# Editing a minibinder against a Faecalibacterium four-helix bundle

The target is a four-helix bundle protein from Faecalibacterium, possibly one domain of a larger protein.

Target sequence: MREDKLAERSMEFAVQIIELTKTLRMRKEFIMANQIGRSGTSIGANIREAHYAQSRDDFVSKLEIALKEANETDYWLELLFRTGYLPDQQFRQLRAQCVELRVLLIASCRTAKQKPHS

Starting binder: NAFYEALENLSLEELLILYDSSVQRLVERLAELADGGDDDDDDDDDEEEIREDIEYYSETLPAIAYFIKKFA

A model of the two together, with the target as the first chain:
């Protein structure tokens, strides 16, 4: 359930991040477009890698990487907003999705660390 | 609860943004369910996902509200 939600939400977010990067590139903003494109799509990439993990430690490691990427993406969203490249409503929508991913990732990591595995 | 622990560390601003977004998504999903006269086979899978989201936000919204109230 929670892991299914992670996969769904991270893909939705990645799609919106890619659409955002298209807009940024059209406005000749390449530096932040490249940065947020990498960090924003890496969240879902690492969540998918966690799905194929062969151990609990590997699973947790991949989710922790995804969480790190979500924290970085939150930074790029705020920077884009404060520099006028991201309108308020779009910023709030994307930040909400990023916060939701952070919450789900933290909860999943805590659950996995508490479960006994062999 | 691991979900409650994850919410505990959010700022009020983050909680409010998450709450508002969650309400909007719940309303959207309820509207999609009300349009449940769509007969495409994809809609059966979509309807299950819609209902799962409704349940998810119905459970998570009170948790978010609980932590918002702690700042009041």
């Amino acid at each position: 359930m929670r892991e299914d939600k992670l996969a769904e939400r991270s893909m939705e977010f990645a799609v919106q991040i890619i659409e955002l990067t298209k807009t940024l590139r059209m406005r000749k903003e390449f530096i932040m477009a490249n940065q947020i494109g990498r960090s924003g799509t890496s969240i879902g990439a690492n969540i998918r890698e966690a799905h194929y993990a062969q151990s609990r430690d590997d699973f947790v490691s991949k989710l922790e990487i995804a969480l790190k990427e979500a924290n970085e993406t939150d930074y790029w969203l705020e920077l884009l907003f404060r520099t006028g490249y991201l309108p308020d409503q779009q910023f709030r929508q994307l930040r909400a999705q990023c916060v939701e991913l952070r919450v789900l990732l933290i909860a999943s990591c805590r659950t996995a660390k508490q479960k006994p595995h062999s | 609860n691991a979900f409650y622990e994850a919410l505990e560390n959010l700022s009020l601003e983050e909680l409010l943004i998450l709450y508002d977004s969650s309400v909007q998504r719940l309303v959207e999903r309820l509207a999609e369910l009300a349009d449940g006269g769509d007969d495409d086979d994809d809609d059966d899978d979509d309807e299950e996902e819609i209902r799962e989201d409704i349940e998810y936000y119905s459970e998570t919204l009170p948790a978010i509200a609980y932590f918002i109230k702690k700042f009041a």

Every structure and change in binding described here comes from a computer model's assessment of predicted interfaces, not from measurement.

## 1. Ala2Arg and Asp53Gly

With Ala2Arg and Asp53Gly, predicted affinity falls sharply, and the model cannot place the binder reliably. Ala2, in the binder's first helix, rests against the target's Ala107, while Asp53, in its third, forms salt bridges with the target's Lys5 and Arg9. Adding bulk at one site or removing charge at the other could be responsible.

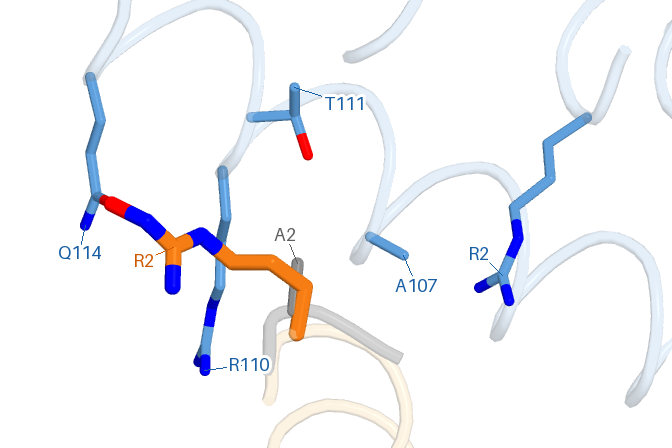
Ala2Arg near the target's Arg2, Ala107, Arg110 and Gln114, with the old side chain gray, the new one orange and target residues blue. In every panel, a dashed line is a polar contact in that particular model; a bond that most other predictions lack is treated as absent in the text.

## 2. Ala6Ile

Ala6Ile is predicted to be strongly deleterious and leaves the binding pose uncertain. Ala6 nestles against the target's Val103 and Ile106. Isoleucine suits that greasy surface chemically, so size is the likely problem: the helices may sit too close for a branched side chain.

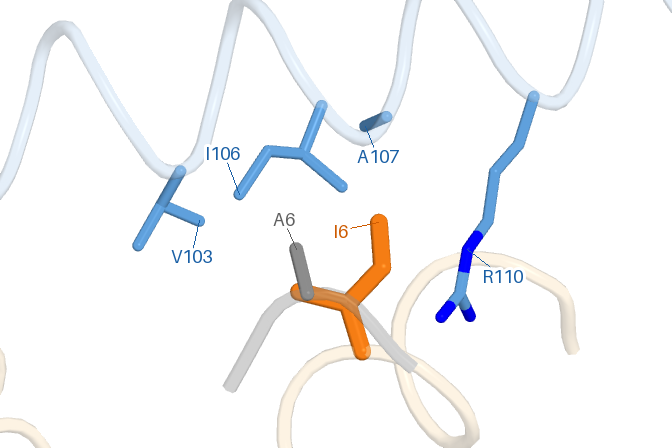
Ala6Ile with the target's Val103, Ile106, Ala107 and Arg110.

## 3. Lys69Arg

Lys69Arg leaves predicted binding essentially unchanged. Neither side chain, late in the third helix, makes lasting contact with the target. The starting design remains the running best.

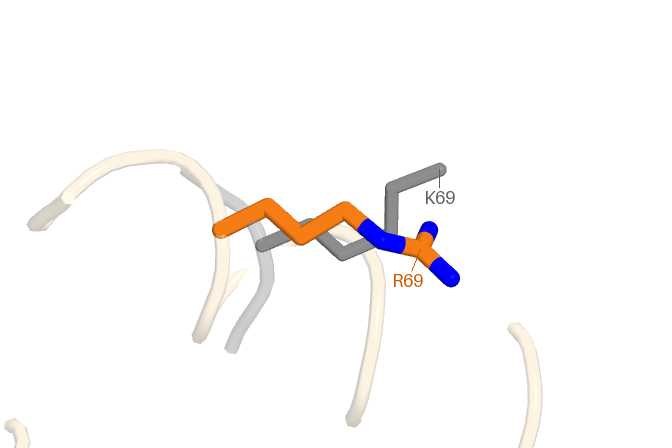
Lys69Arg, with no target residue close enough to draw.

## 4. Ala6His and Glu13Val

Ala6His with Glu13Val makes the design far less likely to bind, by the model, and no dependable pose emerges. Histidine may crowd position 6, as isoleucine seems to. Valine also cannot reproduce the salt bridge from Glu13, in the second helix, to the target's Arg95.

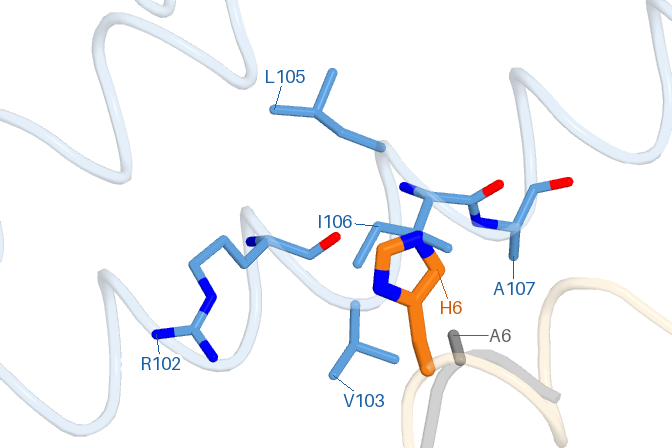
Ala6His, overlaid on the earlier design's pose, near the target's Arg102, Val103, Ile106 and Ala107.

## 5. Tyr57Lys

Tyr57Lys reduces predicted binding. The third-helix tyrosine hydrogen-bonds to the target's Arg9 and Glu100, whereas lysine forms a salt bridge with Glu100. Elsewhere, the binder's Arg25 loses its bridge to the target's Glu12, and Tyr56 loses touch with the target's Leu104. A positive charge so near Arg9 may cost more than the new pairing earns.

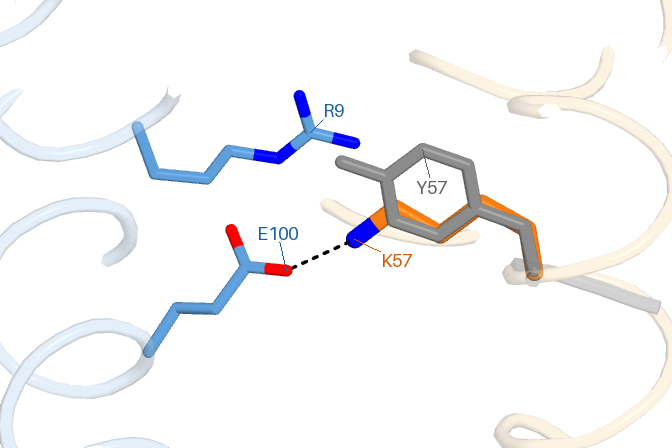
Tyr57Lys with the target's Arg9 and Glu100.

## 6. Leu10Trp and Glu14Phe

Predicted affinity drops steeply with Leu10Trp and Glu14Phe, and the complex becomes uncertain. Leu10, in the loop after the first helix, covers the target's Val99 and Val103. Glu14, in the second helix, touches Val99 and pairs with the target's Arg102. The new rings may overcrowd this patch, and phenylalanine cannot keep the salt bridge.

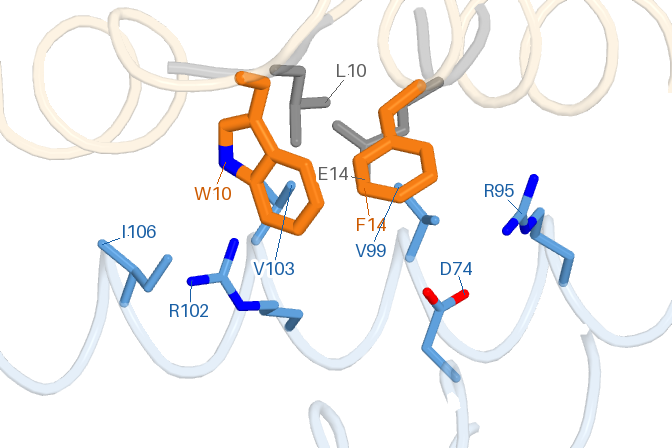
Leu10Trp and Glu14Phe near the target's Val99, Arg102, Val103 and Ile106.

## 7. Ala2Gln and Glu14Leu

Ala2Gln with Glu14Leu is computed to be highly unfavorable. Gln2 keeps the contact with the target's Ala107, reaches Arg110 and Thr111, and hydrogen-bonds to Gln114. Leu14 lies against the target's Arg95 and Val99, but the bridge to Arg102 is gone, and the binder's Leu10 slips off Val99. Those losses may outweigh the added contacts.

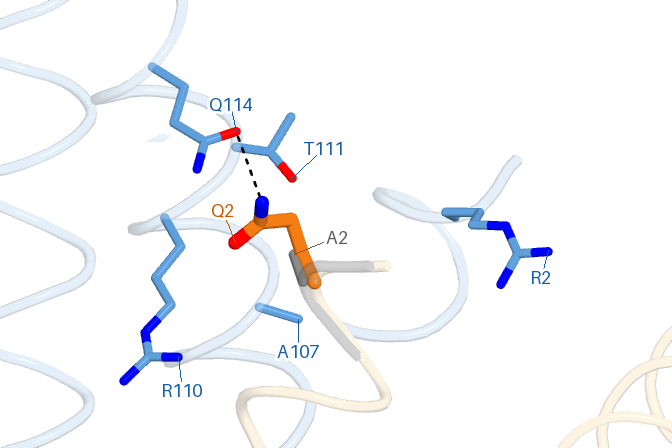
Ala2Gln with the target's Ala107, Arg110, Thr111 and Gln114.

## 8. Ala6Val and Asp53Thr

Predicted binding is greatly reduced by Ala6Val and Asp53Thr, with no trustworthy pose. Even valine may be too big beside the target's Val103 and Ile106. Threonine, meanwhile, lacks the charge that pairs Asp53 with the target's Lys5 and Arg9, so either edit could be the cause.

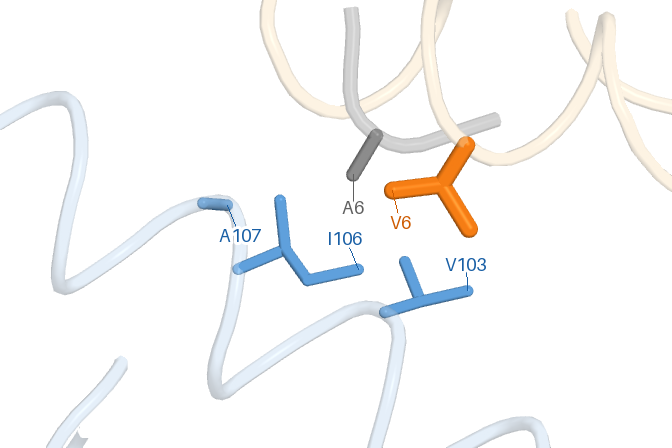
Ala6Val with the target's Val103, Ile106 and Ala107.

## 9. Glu49Asp

Glu49Asp is predicted to be neutral. Glu49, in the third helix, sits near the like-charged Glu8 of the target, and the shorter aspartate makes no steady contact. Any repulsion relieved appears minor, and the edit is not kept.

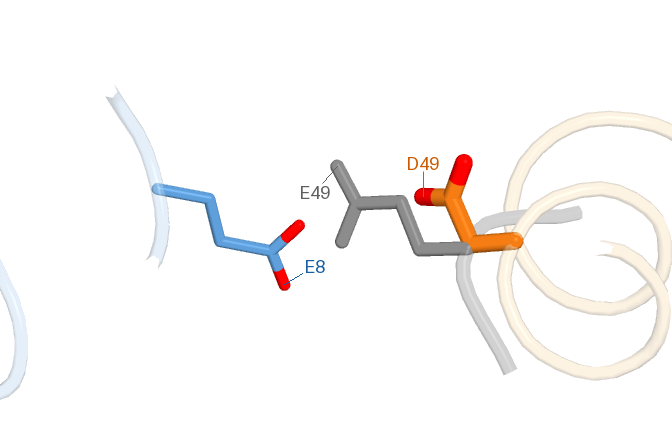
Glu49Asp with the target's Glu8.

## 10. Glu14Tyr and Leu18Arg

With Glu14Tyr and Leu18Arg, the design is much less likely to bind, by the model, which settles on no clear pose. Tyrosine gives up the charge facing the target's Arg102. Leu18, in the second helix, lies over the target's Val99 and Glu100. Arginine could in principle pair with Glu100, but may be a poor cover for the valine.

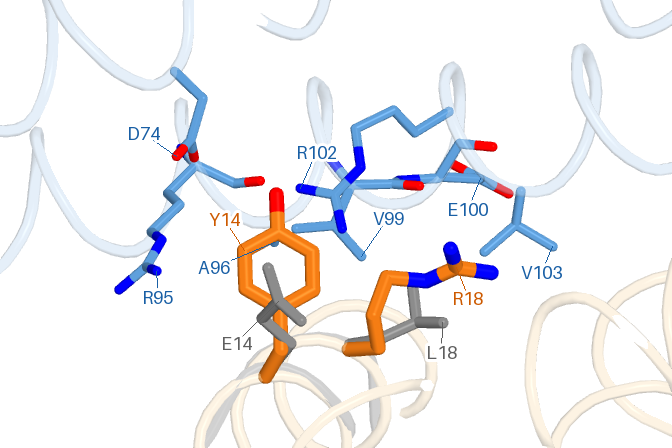
Glu14Tyr and Leu18Arg, overlaid on the earlier design's pose, near the target's Val99, Glu100, Arg102 and Val103.

## 11. Leu10Phe and Ser21Tyr

With Leu10Phe and Ser21Tyr, predicted affinity rises. Phe10 keeps leucine's contacts with the target's Val99 and Val103 and extends to Arg102 and Ile106. In the second helix, Ser21 only grazes the target's Ala96, whereas Tyr21 lies against Ala96 and Gln97.

The binder's Tyr57 also settles against the target's Glu100, though Arg25 loses its bridge to Glu12. Either ring could help by covering more surface. Both edits enter the running best.

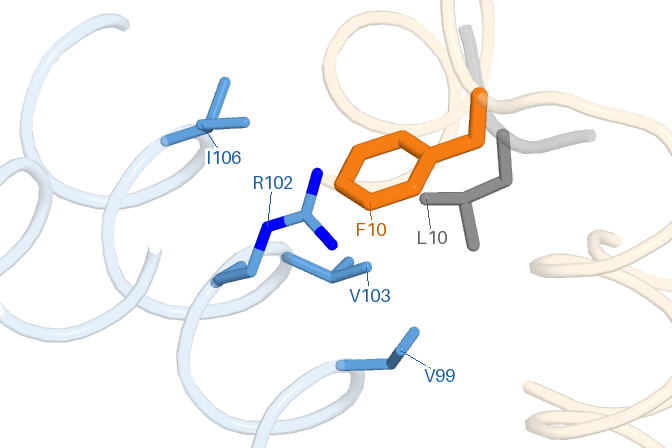
Leu10Phe with the target's Val99, Arg102, Val103 and Ile106.

## 12. Phe10Leu and Glu13Asp

Phe10Leu with Glu13Asp leaves predicted binding about the same. Leucine retreats to the target's Val99 and Val103, Asp13 fails to hold Arg95, and the binder's Ile17 gains contact with the target's Arg92. Neither the ring at 10 nor the bridge from 13 looks essential, hinting that Tyr21 supplies much of the previous gain. The running best keeps Phe10 and Glu13.

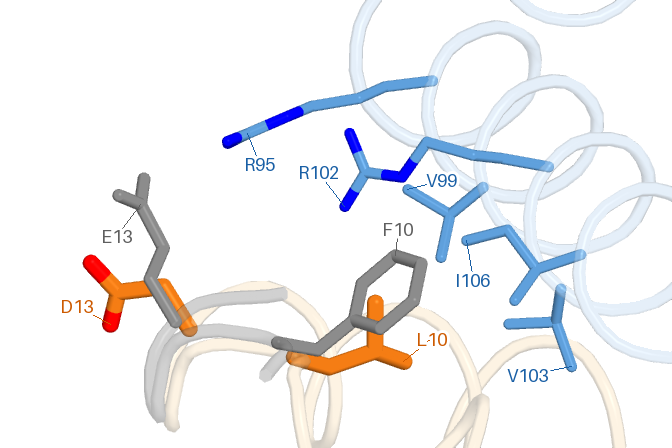
Phe10Leu and Glu13Asp near the target's Arg95, Val99, Arg102, Val103 and Ile106.

## 13. Leu18Arg and Arg29Ser

Leu18Arg and Arg29Ser together are predicted to be severely deleterious, leaving the pose unresolved. Arg29, in the second helix, merely brushes the target's Glu8. Suspicion therefore falls on putting a charge where Leu18 covers the target's Val99, though that edit is not tested alone.

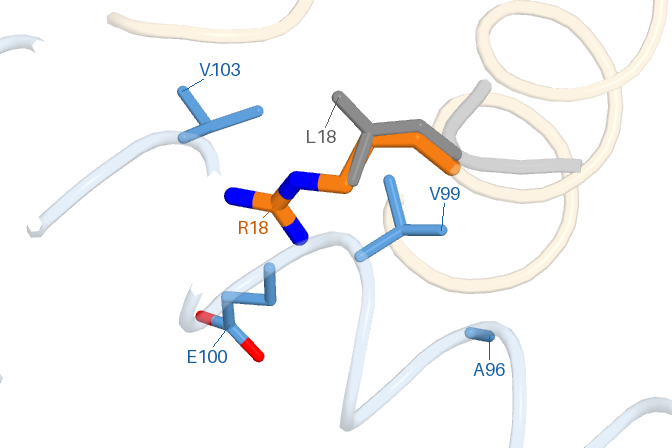
Leu18Arg with the target's Ala96, Val99, Glu100 and Val103.

## 14. Tyr57Leu

Predicted binding is improved by Tyr57Leu. Leucine gives up tyrosine's hydrogen bonds to the target's Arg9 and Glu100 and only skims Arg9. However, the binder's Arg25 now leans on Arg9 and regains its salt bridge with the target's Glu12. A smaller side chain without lysine's charge may let the neighbors settle better. Leu57 joins the running best.

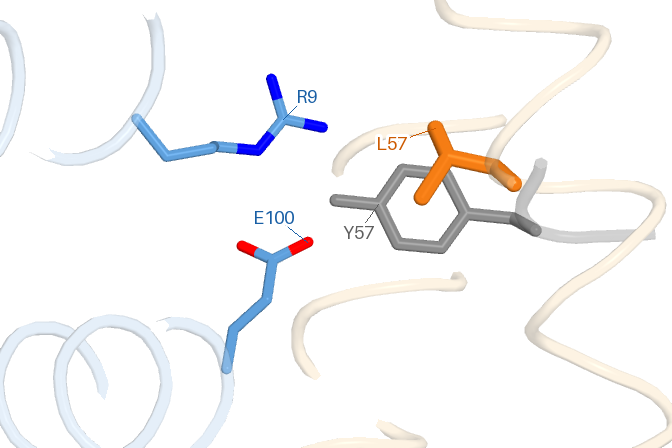
Tyr57Leu with the target's Arg9 and Glu100.

## 15. Phe10Glu

Phe10Glu is computed to be very unfavorable, and the model loses confidence in the pose. Although the target's Arg102 is nearby, Phe10 mostly covers Val99, Val103 and Ile106. Burying a carboxylate there is probably costly, whereas leucine and phenylalanine both match the nonpolar surface.

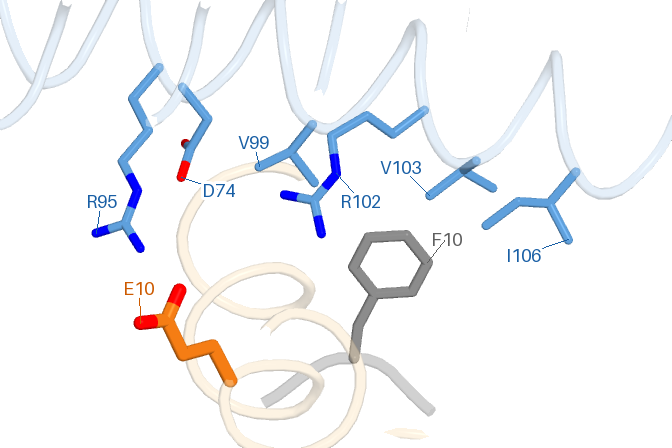
Phe10Glu, overlaid on the earlier design's pose, near the target's Val99, Arg102, Val103 and Ile106.

## 16. Leu18Met and Asp53Ala

Predicted affinity falls a long way with Leu18Met and Asp53Ala. Met18 keeps the contacts with the target's Val99 and Glu100 and adds Val103, while Glu14 gains a bridge to the target's Arg95. Ala53, however, loses the bridges to Lys5 and Arg9. The binder's Arg25 also releases Arg9 and Glu12, and Tyr56 no longer rests against Glu100. Losing aspartate seems the likelier cause.

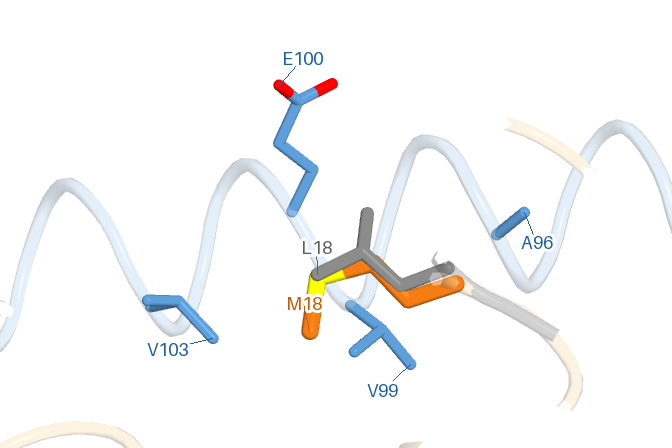
Leu18Met with the target's Ala96, Val99, Glu100 and Val103.

## 17. Phe3Leu and Tyr56Arg

Phe3Leu with Tyr56Arg strongly reduces predicted binding. Phe3, in the first helix, covers the target's Val103 and Leu104, but leucine hardly reaches Val103. Tyr56, in the third, lies against the target's Lys5, Glu100 and Leu104 and hydrogen-bonds to Glu100. Arginine keeps only the Lys5 contact and brings positive charge near the target's Arg2 and Lys5. Both lost packing and repulsion plausibly contribute.

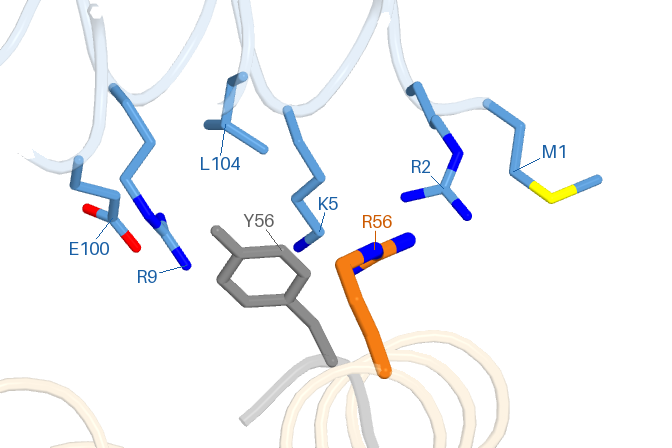
Tyr56Arg near the target's Arg2, Lys5, Arg9, Glu100 and Leu104.

## What this target wants from a binder

The best design overall carries Leu10Phe, Ser21Tyr and Tyr57Leu. Its modelled interface is confident, and its predicted binding is improved over the start.

Final binder: NAFYEALENFSLEELLILYDYSVQRLVERLAELADGGDDDDDDDDDEEEIREDIEYLSETLPAIAYFIKKFA

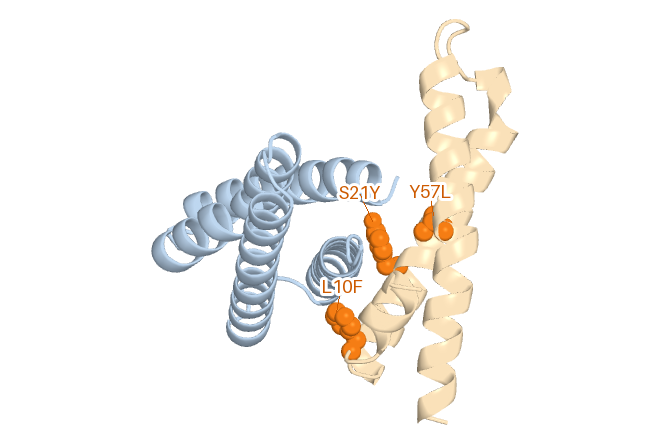
The final complex, with the target pale blue, the binder pale orange and side chains that differ from the start as orange spheres.

The predictions favor close nonpolar cover for the target's Val99, Val103, Leu104 and Ile106. On the binder, that means a small alanine at 6, phenylalanine or leucine at 10, and leucine at 18, with Phe3 and Tyr56 over Leu104. Tyrosine at 21 extends the interface across the target's Ala96 and Gln97, and leucine at 57 is preferred to tyrosine or lysine.

Around this patch, the predictions favor complementary charges: the binder's Glu14 facing the target's Arg102, and Asp53 facing Lys5 and Arg9. Conservative swaps at binder positions 49 and 69 make little difference.

The clearest things to avoid, by the model, are added bulk at 6, negative charge at 10 and positive charge at 57. Replacing Glu14 or Asp53, shrinking Phe3, or putting arginine at 18 or 56 also looks risky, though that evidence comes only from paired edits.